A phenylalanine lies on a helix of the target, a bacterial GGDEF domain-containing protein, offering an aromatic surface right beside a charged aspartate. This helix, a second helical stretch and the adjoining loops form the site for a nanobody of 119 residues.

The target sequence is: MAQIANLECFKLLIKHEIGELKRIKKDLNLDEHIPGVDNFSIVLLYSEFSLKDYLQSVVSSMRASDIIATLDNFILCLLPGTDKEGGIHLAEGIKDFLGERGYYIVITYPEDGSSYEELMASLELYSSSKGKRVPAL

The starting binder is: QVQLQESGGGLVQAGGSLRLSCAASGTLTRHTLMGWYRQAPGKQREWVAGIAYNGRATYADFVKGRFTISRDNAKNTVFLQMNSLKPEDTAVYYCNRRDLDLYGGDDPWGKGTQVTVSS

A model of the two together, with the target as the first chain:
Amino acid sequence: MAQIANLECFKLLIKHEIGELKRIKKDLNLDEHIPGVDNFSIVLLYSEFSLKDYLQSVVSSMRASDIIATLDNFILCLLPGTDKEGGIHLAEGIKDFLGERGYYIVITYPEDGSSYEELMASLELYSSSKGKRVPAL
Amino acid sequence: QVQLQESGGGLVQAGGSLRLSCAASGTLTRHTLMGWYRQAPGKQREWVAGIAYNGRATYADFVKGRFTISRDNAKNTVFLQMNSLKPEDTAVYYCNRRDLDLYGGDDPWGKGTQVTVSS
């Protein structure tokens, strides 16, 4: 099952994952993409429902390496080794289980940015282009 | 690749009951979320119910109290018991499957089964 984090821990884990992936690639002199290893996705899923009653069912269905946090009406997921298609798959699965009509946003390292700041800029761009609220990360 | 096969649809009078089944070709695991959707002609597909591996179920507001979702993990099968059926329940019913440990997309949908409720 996934690990539950508070928001500050969730943000730190994003920064840590970026740092580790960059270190590993540099130290091992790896130029090529390594599927399932050298990427991660962040899912931000908005829900109008109280998620407390169902959160544990979601957590128990996710992988042990996955991190979940909540902020206001958002479920936040950090998915190591997961590309954008995989992040969308998880977001749709949560929506299907909850019947949630809310939106979600998937931000993927390195596709959407190669630093924490670039990833947050991509999130802001998706938010403004879609007219959708996002949590402050 | 996992395939889903819905069955149990048919023609029923208002107030009647039907039990839909969804057989999965692959094993249902602790990571597998299953659900039911429906689509009436000219309308968008709408969510009906969902179920987690441990049997925790969720329902759309319009079907609470009339429909019950369940799963038999040993038989790789999910069910939708539909009671007190109304003409408004007429639709093609689809099951879907999402495995939250799979980070890539197979089609999560079955082919559907027709439910027709006459007045």

Residues are numbered sequentially along each chain, not by an antibody scheme. All structures and outcomes here are computed estimates of the interface, and none has been checked by experiment.

In the starting model, the binder's first recognition loop, CDR1, meets target S60 and S61. CDR2 covers the phenylalanine, F97, while framework residues reach the aspartate, D96, and CDR3 extends across target H89 and L90 toward R63. Each step makes one or more substitutions in the template, meaning the best design so far.

Step 1 makes G50T in CDR2. The binder with this substitution is predicted to bind far less avidly than the template. Binder G50 only grazes target F97, and with threonine there the complex cannot be modelled reliably. Glycine has no side chain, so a branched replacement may crowd the approach to the ring. G50 stays.

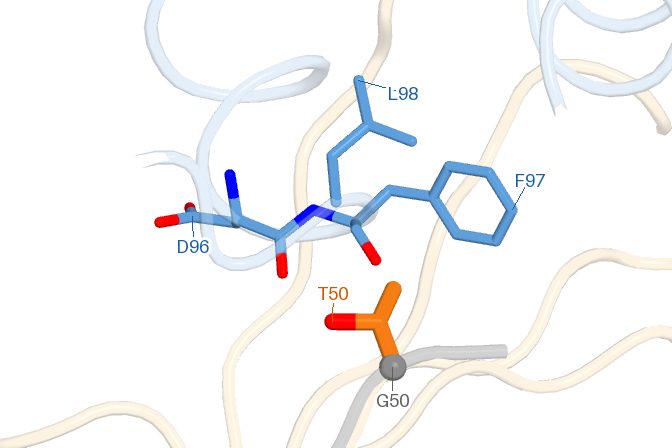
G50T is overlaid on the template's pose near target D96, F97 and L98, with the old side chain gray, the new one orange and target residues blue. In every panel, a dashed line is a polar contact in that particular model; the discussion ignores those that don't recur across predictions.

Step 2 introduces R98Y into CDR3, a large predicted setback for binding. Binder R98 rests against target E92 and G93 and forms a salt bridge with D96, whereas the variant has no dependable placement. A neutral tyrosine cannot supply that charge pairing, which this template may need. The substitution is set aside.

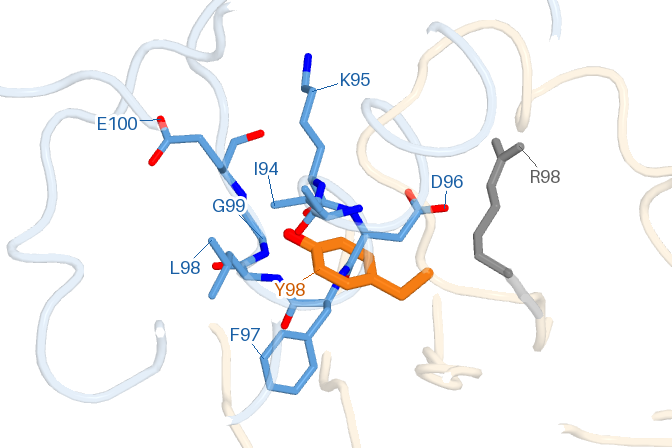
R98Y is overlaid on the template's pose near target K95, D96 and F97.

In step 3, the binder with N54D in CDR2 is predicted to outbind the template. The asparagine makes only marginal contact with target S57, but the aspartate forms a hydrogen bond to it. The two side chains are nearly the same size, so the gain probably comes from the carboxylate being a stronger acceptor for the serine hydroxyl. N54D enters the template.

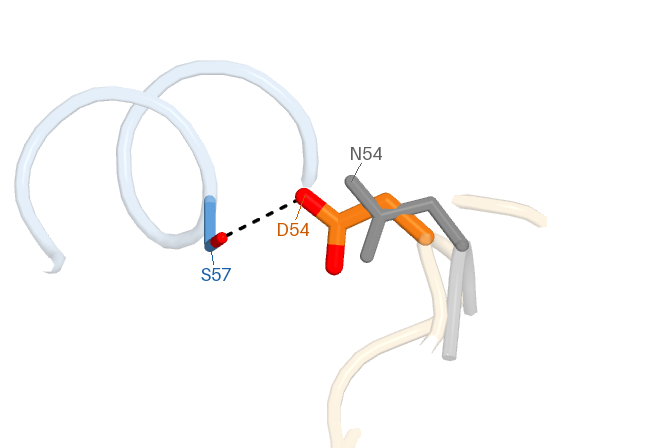
N54D is shown with target S57.

Step 4 combines A52E and T58K in CDR2. Computed affinity afterward stands far below that of the template. Binder A52 lies against target F97, while binder T58 contacts target Y54 and F97 and hydrogen-bonds to the F97 backbone. The variant yields no trustworthy complex. Long, charged side chains probably suit this aromatic patch poorly, although neither substitution can be blamed individually. Both are dropped.

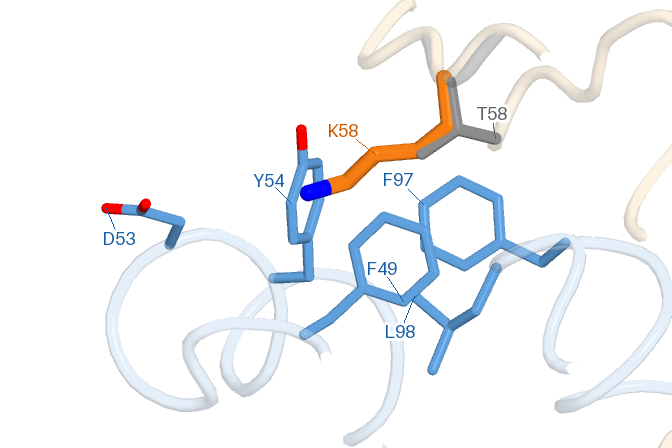
T58K is overlaid on the template's pose near target D53, Y54 and F97.

If the binder takes on L33W in CDR1, as in step 5, its predicted engagement with the target is severely impaired. In the template, binder L33 leans on target F97. Tryptophan keeps that contact, reaches target S57, V58, S61 and I94, and hydrogen-bonds to S61. Elsewhere, binder R30 gains a backbone hydrogen bond to target S61 and binder L102 meets target L79, while binder W47 and R98 lose touch with target L98 and E92, respectively.

These contacts do not explain so large a decline. The bulky ring may shift the overall fit, and a more extensive interface need not be a better one. L33 stays.

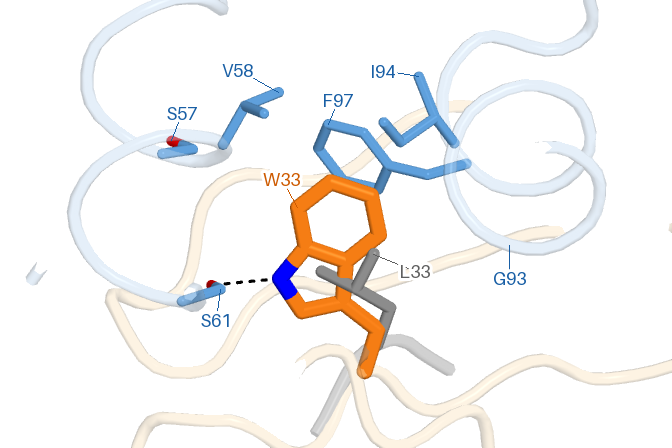
L33W is shown with target S57, V58, S61, I94 and F97.

Step 6 makes R98N in CDR3, and this binder is expected to bind far less avidly than the template. Asparagine is shorter than arginine and uncharged, so it cannot reproduce the salt bridge to target D96, and no reliable bound arrangement emerges. As in step 2, the loss of that pairing with nothing to compensate is a plausible cause. The template is unchanged.

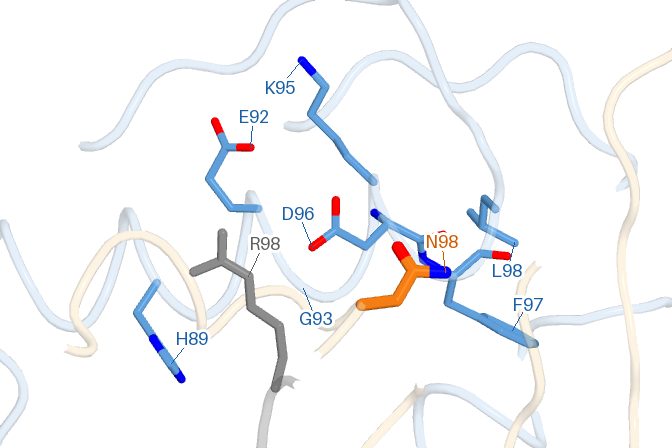
R98N is overlaid on the template's pose near target E92, G93 and D96.

Introduced into CDR3 in step 7, L100G is a major setback for predicted binding. Binder L100 nestles among target residues including S61, M62 and L90, spanning the two sides of the site. With glycine, the binder's position becomes uncertain. Removing the side chain probably leaves a hydrophobic gap and loosens the loop, so L100 is retained.

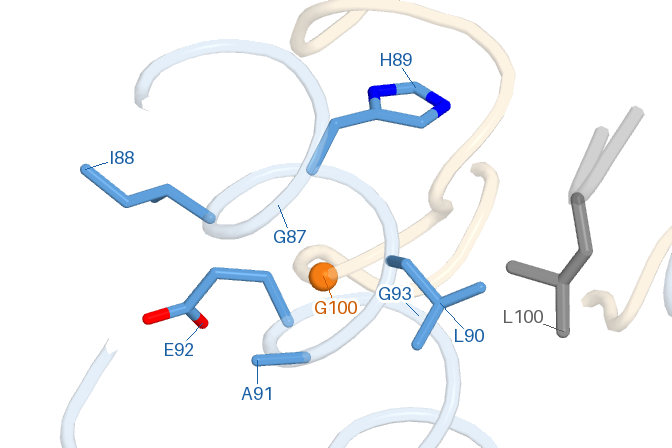
L100G is overlaid on the template's pose near target H89, L90 and G93.

Step 8 pairs R98Y with Y103R in CDR3, and the resulting binder is predicted to outbind the template. Binder Y98 gives up the salt bridge to target D96 but lays its ring along H89, E92 and G93 of the helix. Binder Y103 only brushes target R63 in the template, whereas R103 lies against target R63, T82, G86 and L90, hydrogen-bonds to T82 and forms a salt bridge with D66.

Other binder residues adjust too. D101 gains a salt bridge and a backbone hydrogen bond to target R63, binder D54 settles against target S57, and binder W47 leaves target L98. The new charge pairs may outweigh the repulsion between binder R103 and target R63. Since R98Y alone fares badly in step 2, its effect appears to depend on its surroundings. Both substitutions enter the template.

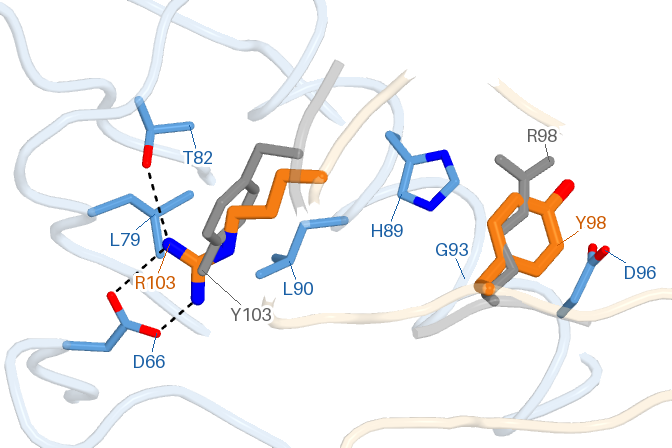
R98Y and Y103R are shown with target D66, T82, H89, L90, G93 and D96.

Step 9 makes L100W and L102N in CDR3, after which predicted affinity stands far below that of the template. Binder L100 fits against target S61, M62 and L90, while binder L102 scarcely reaches target R63. The variant cannot be placed with confidence. Tryptophan may overfill the space that leucine occupies, but the polar substitution at 102 could also contribute. Neither is kept.

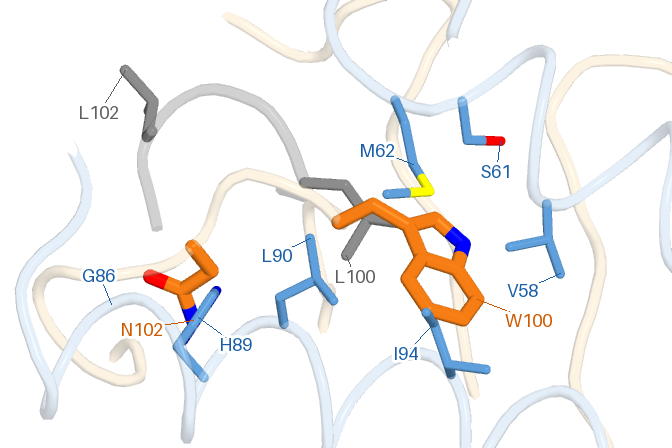
L100W and L102N are overlaid on the template's pose near target S61, M62, H89 and L90.

If the binder takes on L102I in step 10, its engagement is expected to be roughly preserved. Leucine and isoleucine alike only skim target R63 from this CDR3 position. Exchanging one hydrophobic isomer for another probably matters little where the side chain has so little contact. The template keeps L102.

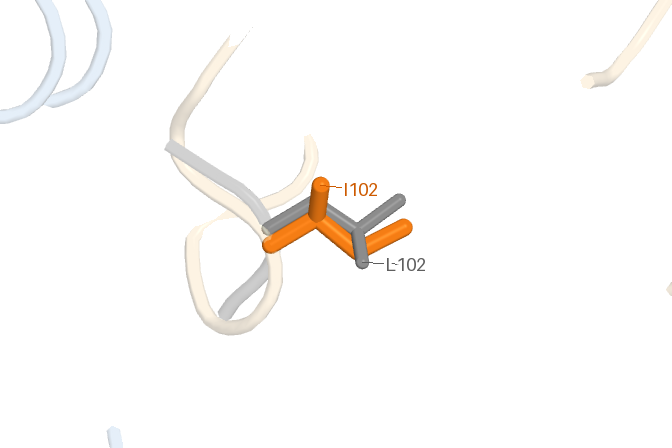
L102I is shown with no target residue close enough to draw.

Step 11 makes G104T in CDR3, giving a binder predicted to bind about as avidly as the template. Both residues lie at the edge of contact with target H89. Binder Y98 gains a hydrogen bond to target D96, and the backbone of binder G105 gains one to target H89, yet these bring no clear benefit. The cost of taking polar groups out of water may offset them. G104 stays.

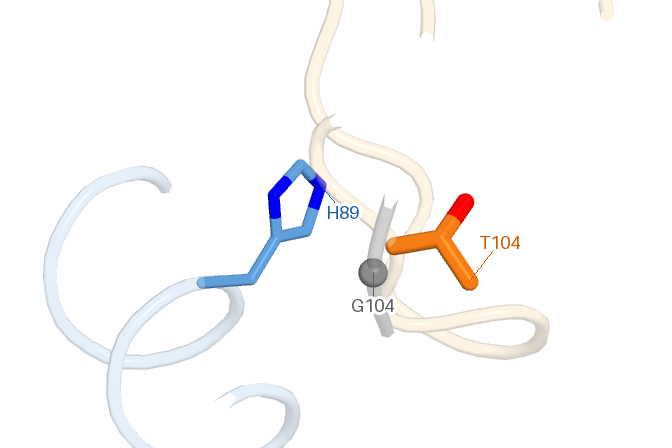
G104T is shown with target H89.

Introduced together into CDR3 in step 12, R103K and G104Y are a large predicted setback. Binder R103 bonds to target D66 and T82, binder G104 grazes target H89, and the variant has no well-defined binding mode. Lysine keeps the positive charge but lacks the flat, branched hydrogen-bonding group of arginine, while tyrosine adds considerable bulk. Either could be responsible, and both are discarded.

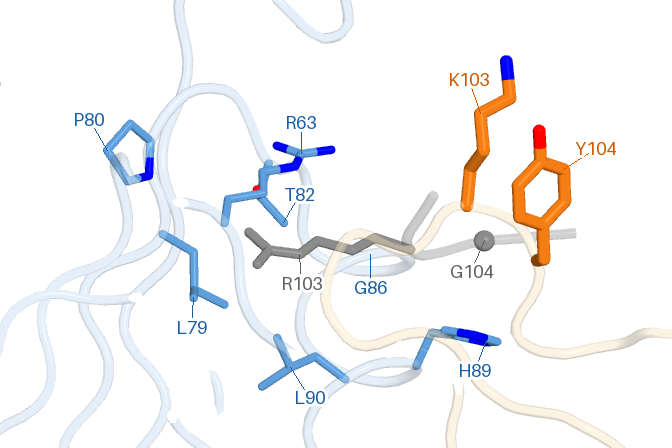
R103K and G104Y are overlaid on the template's pose near target R63, T82, H89 and L90.

In step 13, the binder with D99F and D101L in CDR3 is predicted to underperform the template by a wide margin. Binder D99 hydrogen-bonds through its backbone to target H89, and binder D101 holds target R63 through both backbone and charge. No convincing complex results from the pair. Leucine cannot form the salt bridge, and two new hydrophobic residues may reshape the loop, though these effects are not separated. Both aspartates stay.

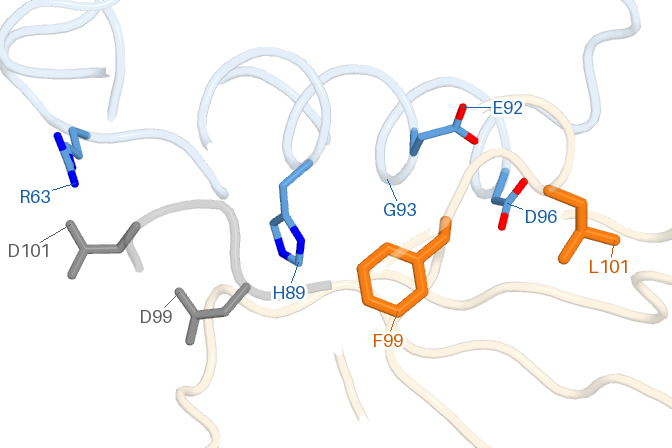
D99F and D101L are overlaid on the template's pose near target R63, H89 and E92.

Step 14 makes G105P in CDR3, and computed affinity now stands above that of the template. The glycine has no steady contact with the target, and the proline only brushes target H89, so direct contacts hardly account for the gain. Proline restricts the backbone and may hold the loop nearer its bound shape. G105P enters the template.

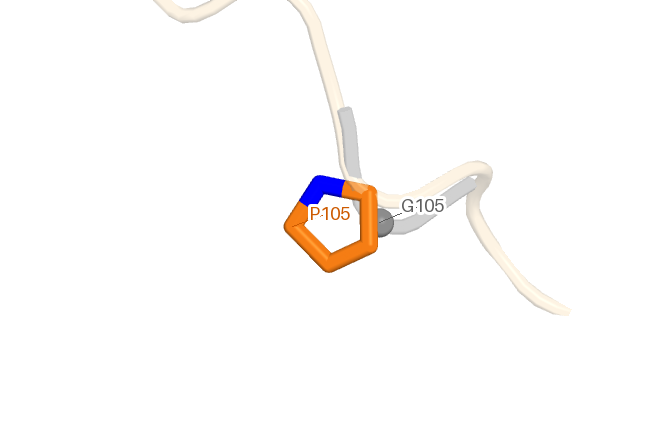
G105P is shown with no target residue close enough to draw.

If the binder takes on R103N in step 15, its engagement is expected to be greatly impaired. This CDR3 arginine runs past target G86 and L90 and bonds to D66 and T82, whereas the asparagine variant cannot be positioned reliably. A short, neutral amide probably lacks both the reach and the charge to serve here. R103 is retained.

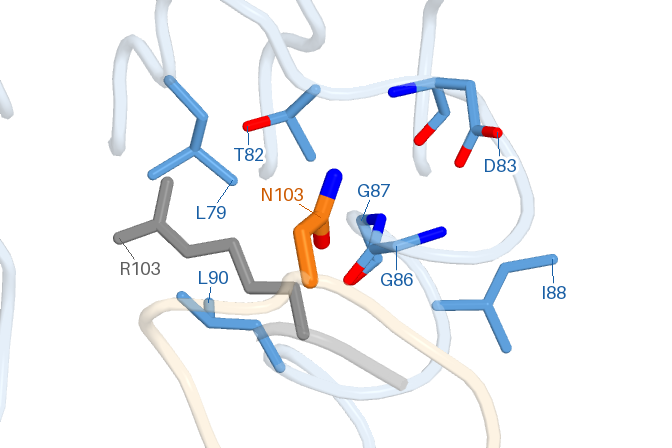
R103N is overlaid on the template's pose near target T82, G86 and L90.

Step 16 makes I51G in CDR2, and the binder is predicted to bind about as avidly as the template. Neither residue has more than a glancing contact with target F97, which suggests that the isoleucine side chain contributes little to the interface. Whether the nanobody would fold as well without it is a separate question. I51 stays.

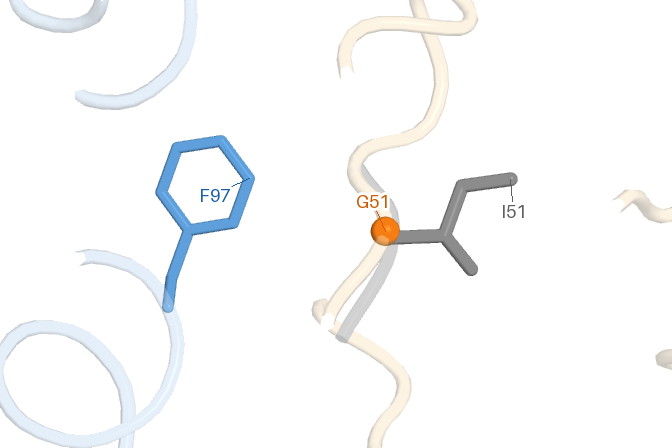
I51G is shown with target F97.

Introduced into CDR2 in step 17, R56S is a roughly neutral change for predicted binding. The arginine lies across target Y54, S57 and F97, while the serine instead makes a hydrogen bond to S57. The new bond may balance the lost packing, or the position may simply contribute little. The template keeps R56.

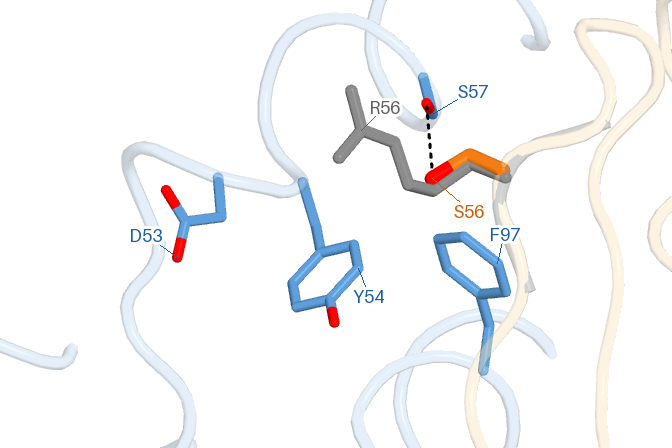
R56S is shown with target D53, Y54, S57 and F97.

In step 18, the binder with R103Y, which restores the starting CDR3 residue, is predicted to underperform the template. Tyrosine rests on target T82 and hydrogen-bonds to the backbone of target G81, but the salt bridge to D66 disappears. Binder D101 also loses its salt bridge and backbone hydrogen bond to target R63. This single substitution shows that arginine contributes in the present template, probably through its own contacts and by supporting those of D101. R103 stays.

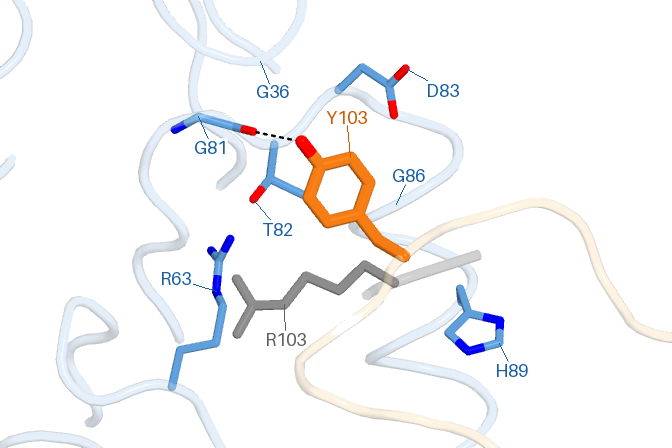
R103Y is shown with target R63, G81, T82 and G86.

The best design overall carries N54D, R98Y, Y103R and G105P. It is predicted to bind far better than the starting binder, and its interface is modelled with confidence.

Its sequence is: QVQLQESGGGLVQAGGSLRLSCAASGTLTRHTLMGWYRQAPGKQREWVAGIAYDGRATYADFVKGRFTISRDNAKNTVFLQMNSLKPEDTAVYYCNRYDLDLRGPDDPWGKGTQVTVSS

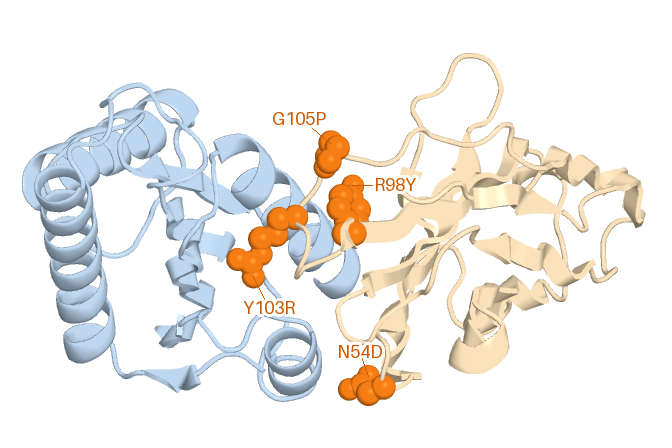
The whole final complex is shown with the target pale blue, the binder pale orange and the side chains that differ from the start as orange spheres.

Against this target, the predictions favor a CDR3 that combines a hydrophobic anchor with complementary charges. Leucine at binder position 100 fits among target S61, M62, L90 and I94. Arginine at 103 pairs with target D66 and bonds to T82, and aspartate at 101 pairs with target R63. Position 98 can hold an arginine directed at target D96 or, in designs that also carry R103, a tyrosine lying along the helix. Proline is favored at 105, perhaps for its stiffness.

Around target F97, the predictions favor modest, uncharged residues at binder positions 33, 50, 52 and 58, with an aspartate at 54 to accept a hydrogen bond from target S57. Binder R30, H31 and Y37 hydrogen-bond to target S60, S61 and D96, respectively, although their importance is untested. Binder positions 51, 56, 102 and 104 each tolerate the single substitution tried there.

The predictions argue against added bulk at binder positions 33 and 50, removing the side chain at 100, placing a neutral residue at 103, and giving up the charge at 98 without compensation. On the weaker evidence of paired substitutions, they also disfavor long charged residues at 52 and 58, hydrophobic residues at 99 and 101, tryptophan at 100 with asparagine at 102, and lysine at 103 with tyrosine at 104.